# Minibinder variants against a cyanobacterial PilT domain protein

The target is a PilT protein domain protein from Cyanophyceae.

Target sequence: MYLLDTNHCSCLIFGEPTIINKIQEIGAENVAISSITEGELLYMAENSRYIADNLAIIEDFLNDISIYYVDSGTSHIYAKLKAKIMDCFAPKERNKRRKTRVHQLGINENDLWIASTAIQNNLIVVSADKDFQRIKQAWDFPLETWFDLLEN

Starting minibinder sequence: MYKLLLHALYYIYIALEQIIVDSPDDPEIREVAKELLEEVRDLLEEAKKKGDSEEVEEKIKELLAKANEKLRELGGFDFLAFDFR

A model of the two together, with the target as the first chain:
């Protein structure tokens, strides 16, 4: 099961041929998003010039794709993952570590929740975002990008 | 898979309508968008009539490829810009 980031989802929604062909190869039943990505897609529509048209498109897409939601299990993994990230990248001194935010380590909170969803459900993250490579150093999860296929 | 192909084709239809509305002073852009819109509309009607088949799916994939290339050449439209992180 593949967990797509927002950028791969937008290529799919736009019908980009390389992404379409990849999904046809793996089977559309093996593609999902997190509820964090759902929120990001909806925000893109809400923040667009053509709100009503884009909401209609995004909502139709969301009805046809599997969505993994945040629950208590996700939160337990998120807490462990964040602690492991602090062990890997935050200052060693306790007072400095206590004041460190993941944003200051170059890691987006949404990406932590997406990675936590993938770890919880044994999913493969599909993203070219460098944040996931940093998160993967703290807790290994399957990670790939389909944008390398566009270079053909 | 057929549903995802139809969804993508319908999205392209909506995007082309928006380009036609938003390009009042560029008749070349508007004419290219109108021609592509006619192709998209005709294929959506064919798909509705025939339903899912290998022939229809291949036609949709070919038109999506053509549309993605043409829309990129028109300078893109930003209502699905995905640069947030």
């Amino acid at each position: 099961m593949y967990l797509l980031d927002t950028n791969h989802c937008s290529c799919l929604i736009f019908g980009e041929p390389t992404i379409i062909n990849k999904i046809q190869e793996i089977g559309a039943e093996n593609v999902a998003i997190s509820s964090i990505t759902e929120g990001e897609l909806l925000y893109m529509a809400e923040n667009s010039r053509y709100i009503a048209d884009n909401l209609a498109i995004i909502e139709d897409f969301l009805n046809d794709i599997s969505i993994y939601y945040v629950d208590s299990g996700t939160s337990h993994i998120y807490a462990k993952l964040k602690a492991k990230i602090m062990d890997c990248f935050a200052p060693k001194e306790r007072n400095k570590r206590r004041k460190t935010r993941v944003h200051q380590l170059g890691i987006n909170e949404n990406d932590l929740w997406i990675a936590s969803t993938a770890i919880q459900n044994n999913l493969i993250v599909v993203s070219a975002d460098k944040d996931f490579q940093r998160i993967k150093q703290a807790w290994d999860f399957p990670l790939e990008t389909w944008f390398d296929l566009l270079e053909n | 898979m057929y549903k995802l192909l139809l969804h993508a084709l319908y999205y392209i239809y909506i995007a082309l309508e928006q380009i036609i509305v938003d390009s009042p002073d560029d008749p070349e852009i508007r004419e290219v968008a109108k021609e592509l819109l006619e192709e998209v509309r005709d294929l959506l009607e064919e798909a509705k009539k025939k339903g899912d088949s290998e022939e229809v799916e291949e036609k949709i994939k070919e038109l999506l490829a053509k549309a993605n290339e043409k829309l990129r050449e028109l300078g893109g439209f930003d209502f699905l810009a995905f640069d947030f992180r």

All structures and outcomes described here are model predictions, not experimental measurements.

## Helix 1 and the C-terminal loop

L4F, near the start of the binder's first helix, is predicted to improve binding. Leu4 only grazes target Ile23 and Ala28, whereas Phe4 packs against target Leu12, Ala28, Phe61, Asp64 and Ile65. The larger ring probably fills a mostly hydrophobic pocket that leucine leaves partly empty. This variant becomes the parent.

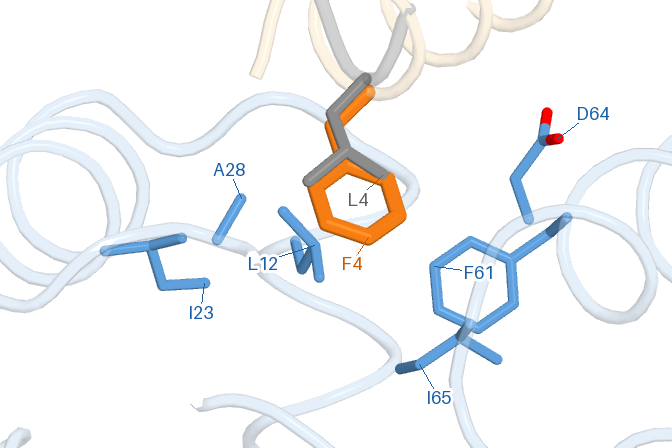
L4F, with the old side chain in gray, the new one in orange, and target Leu12, Ile23, Ala28, Phe61, Asp64 and Ile65 in blue. These views use one predicted model apiece and draw its polar contacts as dashes; the discussion ignores those that don't recur across predictions.

F79L, in the binder's C-terminal loop, is predicted to be neutral. Neither side chain makes steady contact with the target in this parent, so there is apparently little to gain or lose. Phe79 stays.

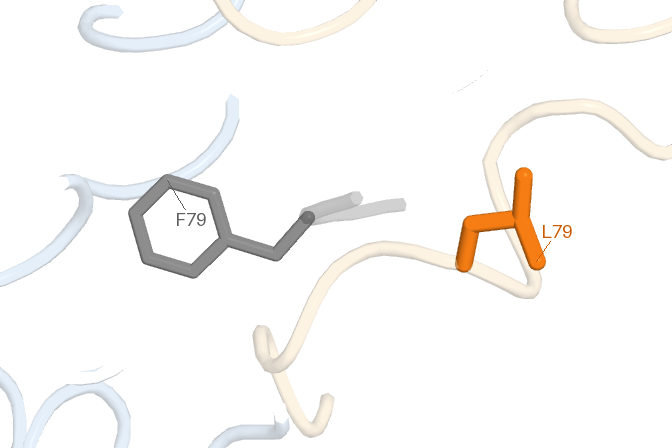
F79L, with the old binder overlaid on the new pose and no target residue near enough to draw.

The variant with I14N and E38K comes out ahead in the prediction. In helix 1, Asn14 keeps the packing that Ile14 has against target Ile57 and adds a hydrogen bond to target Asn54, to which binder Gln18 now bonds as well. Position 38, in helix 2, has no lasting target contact before or after. The new polar network is a plausible explanation, but neither mutation is tested alone. Both enter the parent.

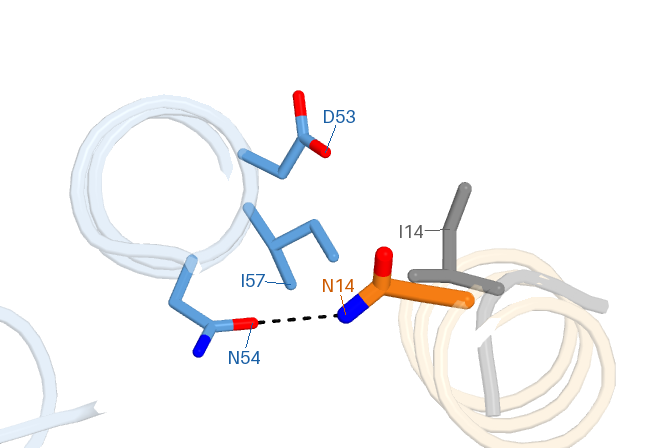
I14N beside target Asp53, Asn54 and Ile57.

## The face of helix 1

K3Y is predicted to impair binding severely. Binder Lys3 forms a salt bridge with target Asp64, and tyrosine keeps the packing but has no charge to offer. Binder Asn14 also loses its hydrogen bond, and Met1 and His7 lose some packing. The charge pair may help hold the whole helix in place, and the parent keeps it.

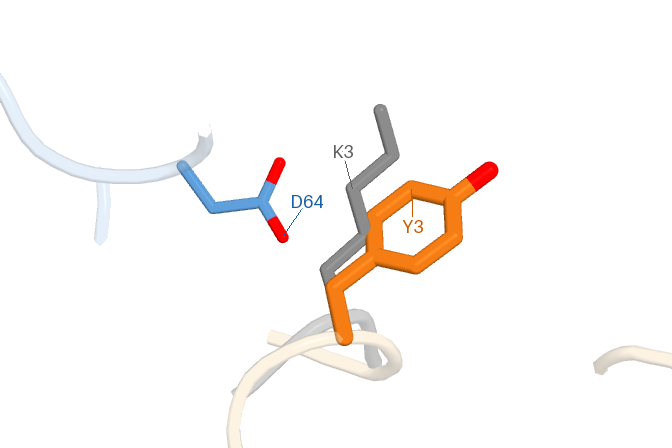
K3Y beside target Asp64.

With Y11E, predicted binding is greatly reduced. Binder Tyr11 lies against target Ile13, Phe14 and Ile57, while Glu11 reaches only the latter two. The pose shifts, and binder Met1 and Phe4 lose contacts. Placing a carboxylate on this hydrophobic patch is probably costly, as is removing the ring. Tyr11 stays.

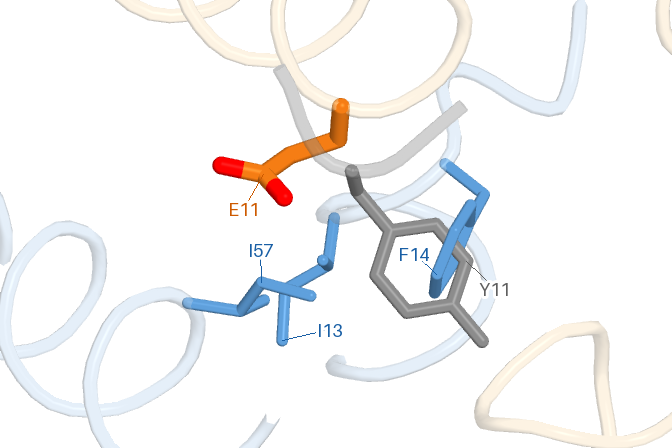
Y11E with target Ile13, Phe14 and Ile57.

F4I also falls far behind the parent in the prediction. Binder Phe4 sits among target Leu12, Ala28, Val31, Phe61, Asp64 and Ile65, but isoleucine only brushes Leu12, Ile20, Ile23 and Ala28. Taken with the leucine of the starting design, this suggests that the pocket needs the reach of a ring as well as hydrophobicity. Phe4 is retained.

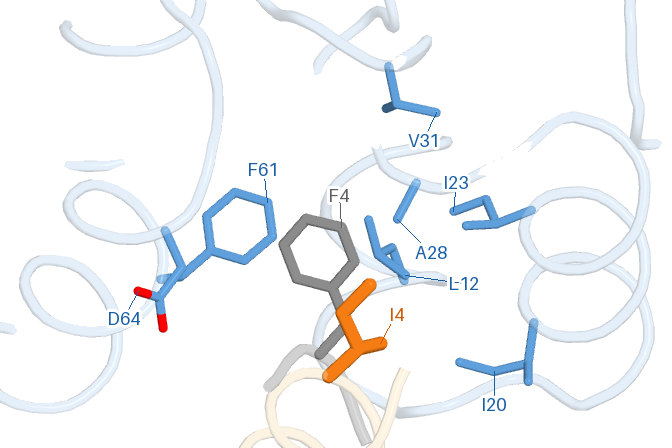
F4I among target Leu12, Ile20, Ile23, Ala28, Val31, Phe61 and Asp64.

## Helix 3, the loop and the middle of the interface

Together, K61Q and F82S are predicted to be beneficial. In helix 3, binder Lys61 hydrogen-bonds to target Asn21 and Gln24, while Gln61 instead packs against target Ile20. In the loop, Phe82 covers target Met44, Ala45, Asn54 and Ile58, and Ser82 makes no steady contact.

Binder Phe79 moves onto that same patch, gaining contacts with target Met44, Ala45 and Ser48. Removing one ring seems to let another take its place, although the gain cannot be assigned to either mutation alone. This variant is the new parent.

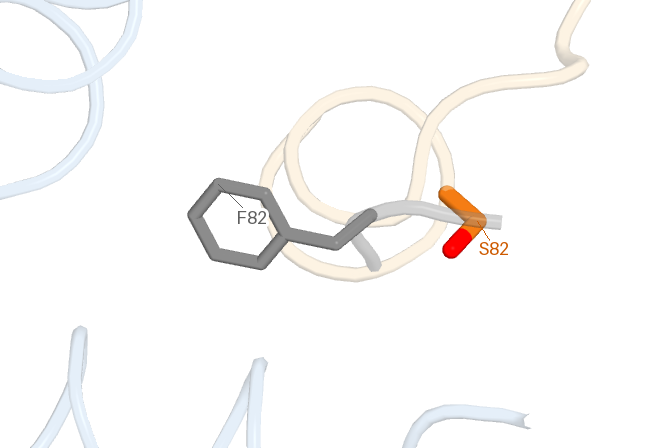
F82S, with the old binder overlaid on the new pose and no target residue within drawing range.

Y11F leaves predicted binding unchanged. Binder Phe11 packs against target Ile13, Phe14 and Ile57 just as tyrosine does. In light of Y11E, the ring appears to be what matters here, and the hydroxyl is dispensable. The parent keeps Tyr11.

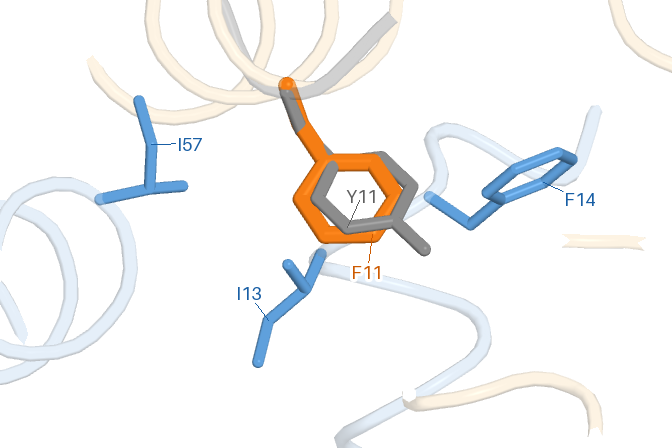
Y11F with target Ile13, Phe14 and Ile57.

The combination of Q18F and N68I is predicted to be deleterious and is not kept. Binder Phe18 packs on target Tyr50 and Asp53 but cannot make the hydrogen bond from Gln18 to target Asn54, and the bond from binder Asn14 disappears too. In helix 3, Asn68 hydrogen-bonds to the backbone of target Phe14 and Gly15, whereas Ile68 only packs there. Both mutations trade hydrogen bonds for nonpolar contact, and either could account for the loss.

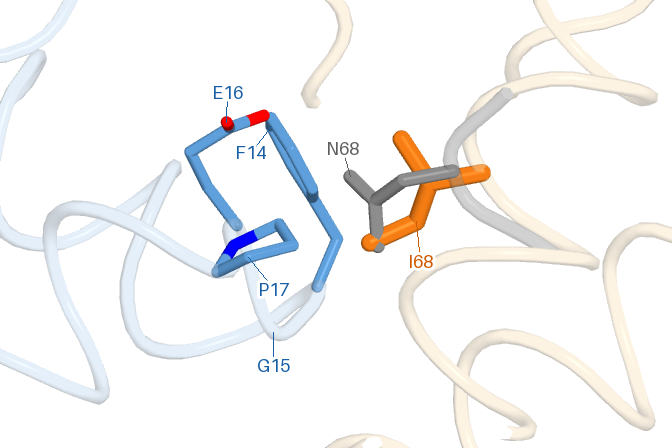
N68I against target Phe14, Gly15, Glu16 and Pro17.

## Around target Tyr50 and Phe14

For V21H, late in helix 1, the prediction shows no real change in binding. Binder Val21 hardly reaches target Tyr50, while His21 packs against it and forms a hydrogen bond. The added contacts bring no evident benefit, perhaps because an exposed hydrogen bond does little better than water. Val21 stays.

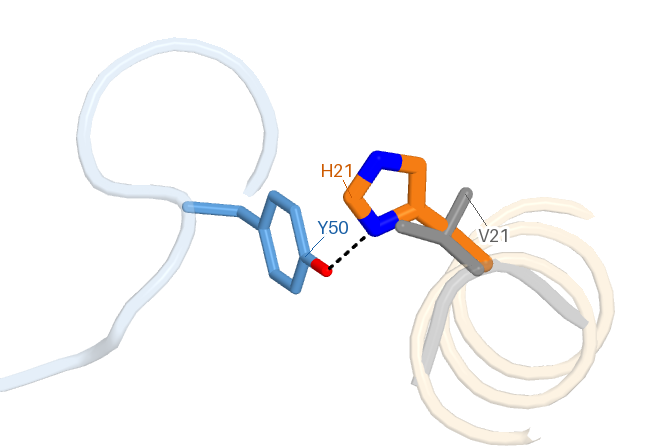
V21H beside target Tyr50.

Pairing I12F with V21H is likewise predicted to be neutral. Binder Phe12 packs on target Phe14, which Ile12 only skims, and His21 again bonds to target Tyr50. Binder Ala8 gains contact with target Phe14 while Asn68 loses its packing there, so contact may simply be redistributed. Neither mutation is carried forward.

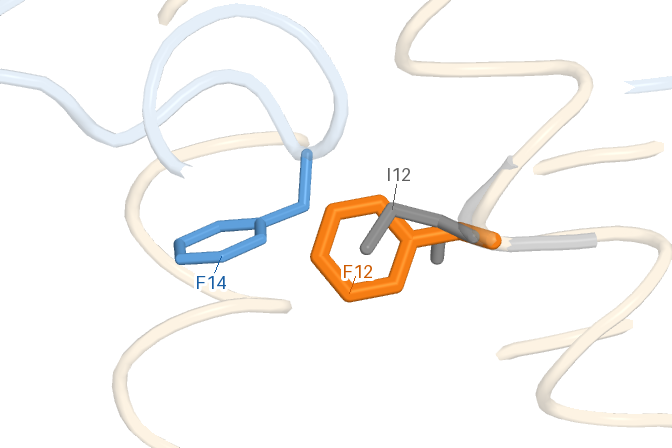
I12F beside target Phe14.

## The loop and the polar contacts

F79Y is predicted to impair binding strongly. In this parent, binder Phe79 is seated against target Met44, Ala45, Ser48, Asn54 and Ile58. Tyr79 leaves that site and only grazes target Arg49, while neighboring binder Leu80 loses target Ile13 and Met44. The site probably cannot accommodate the added hydroxyl. Position 79 tolerates a change while Phe82 occupies the patch, but appears sensitive once it holds the patch itself. Phe79 stays.

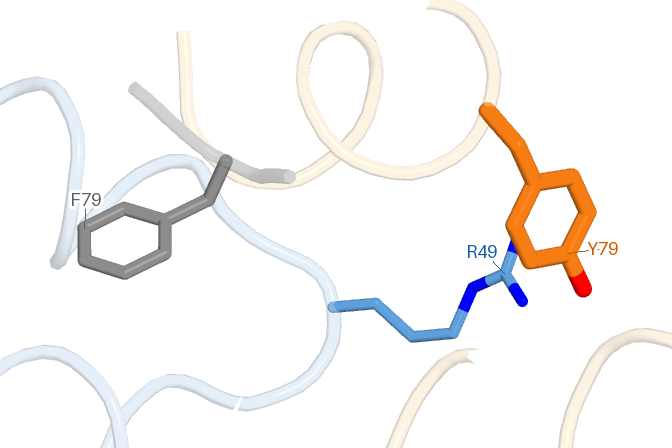
F79Y near target Arg49, with the old binder overlaid on the new pose.

L16F with Q18F comes out far behind in the prediction and is dropped. Binder position 16 has no steady target contact with either side chain. Phe18 again packs on target Tyr50 and Asp53, and the hydrogen bonds from binder positions 14 and 18 to target Asn54 are again lost. That repeated pattern casts suspicion on Q18F, although the bulkier Phe16 could also disturb the binder's own packing.

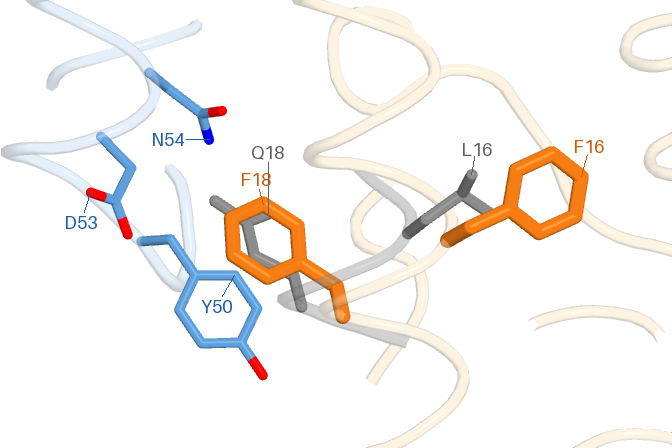
Q18F and L16F, with target Tyr50, Asp53 and Asn54.

Predicted binding drops sharply with N68F and F79I. Binder Phe68 spreads over target Phe14, Gly15, Glu16 and Pro17, but lacks the backbone hydrogen bonds of Asn68. Ile79 makes no lasting contact in place of the seated ring. The pose shifts, and binder Asn14 and Gln18 both let go of target Asn54. With two likely anchors changed at once, their shares of the loss are unknown. The parent stands.

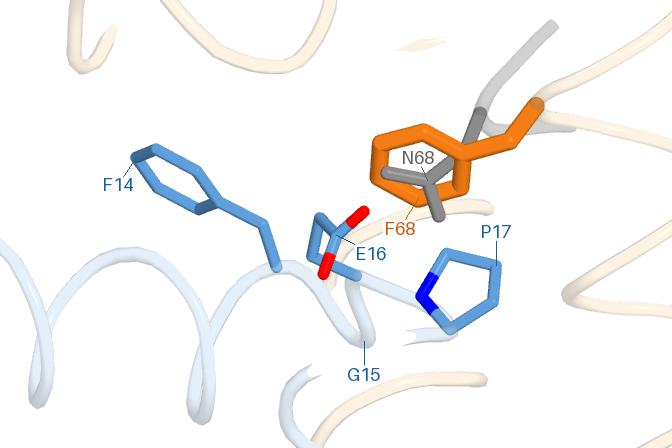
N68F against target Phe14, Gly15, Glu16 and Pro17.

The variant carrying N14L and Q61S is predicted to be strongly deleterious. Binder Leu14 still packs on target Ile57 but cannot hydrogen-bond to target Asn54. Binder Gln18 loses its bond as well, and Asp22 loses a salt bridge to target Arg49. The short Ser61 scarcely reaches target Ile20, where Gln61 packs. The result fits a preference for asparagine at position 14, although position 61 changes alongside it in this variant. Neither mutation is kept.

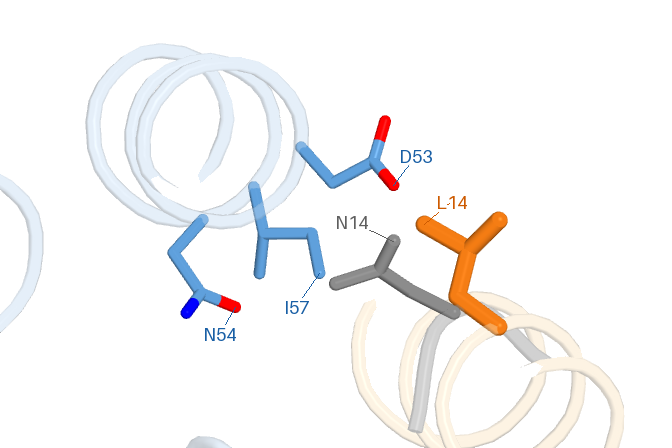
N14L beside target Asp53, Asn54 and Ile57.

Q61K with F79H reduces predicted binding. Binder Lys61 keeps contact with target Ile20 and regains its hydrogen bonds to target Asn21 and Gln24. His79 fails to hold the patch around target Met44, and binder Leu80 loses target Ile13. The polar ring at 79 is the likelier cause, given F79Y, but this pair does not isolate it. The parent is unchanged.

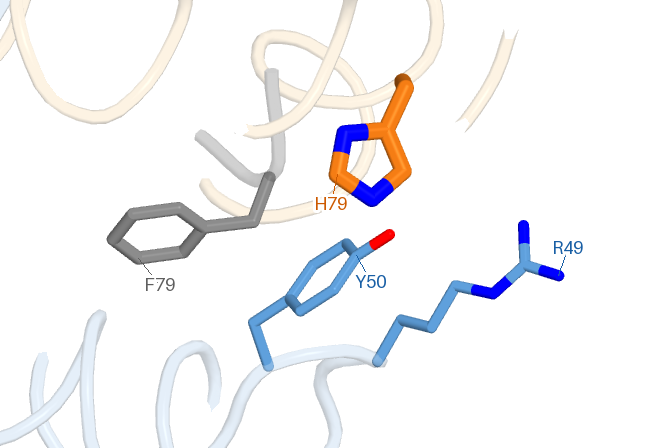
F79H near target Arg49 and Tyr50, with the old binder overlaid on the new pose.

Q18R and F79I together are predicted to impair binding greatly and are not adopted. Like glutamine, binder Arg18 packs on target Tyr50 and hydrogen-bonds to target Asn54, although binder Asn14 loses its own bond. Ile79 again makes no steady contact. Binder Asp83 and Phe84 pick up contacts with target Asn54, apparently without compensating. The vacated Phe79 site is a plausible cause, but arginine may contribute.

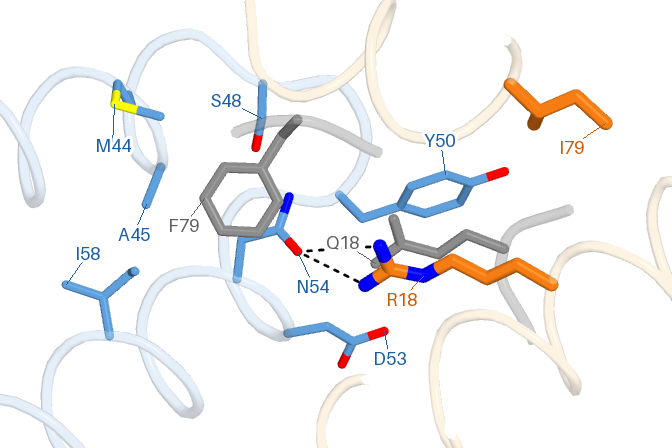
Q18R and F79I, with target Met44, Ala45, Ser48, Tyr50, Asp53, Asn54 and Ile58.

## The resulting design

The best design overall carries L4F, I14N, E38K, K61Q and F82S. It comes out far ahead of the starting design in the prediction, and its interface is modelled with confidence.

Final sequence: MYKFLLHALYYIYNALEQIIVDSPDDPEIREVAKELLKEVRDLLEEAKKKGDSEEVEEKIQELLAKANEKLRELGGFDFLASDFR

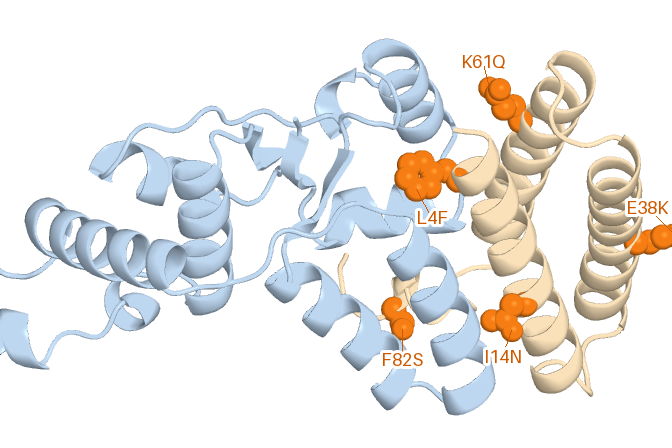
The final complex, with the target in pale blue, the binder in pale orange and side chains that differ from the start as orange spheres.

## What this target wants from a binder

The predictions favor aromatic rings at three binder positions. Position 4 needs phenylalanine, rather than leucine or isoleucine, for the pocket around target Leu12, Ala28, Phe61 and Ile65. Position 11 takes tyrosine or phenylalanine against target Ile13, Phe14 and Ile57. Position 79 does best with phenylalanine on the patch around target Met44 and Ala45, an arrangement seen with serine at 82 and glutamine at 61.

Around these rings, the predictions favor specific polar partners. Binder Lys3 supplies a positive charge for target Asp64, Asn14 and Gln18 hydrogen-bond to target Asn54, and Asn68 bonds to the backbone of target Phe14 and Gly15. The evidence for positions 14, 18 and 68 is less direct, because they change only in paired mutations.

The predictions argue against losing the charge at 3, placing an acid at 11, or swapping those amides for hydrophobic side chains. Once Phe79 is seated, every variant with tyrosine, histidine or isoleucine there falls behind. Extra contact from binder positions 12 and 21 brings no predicted gain.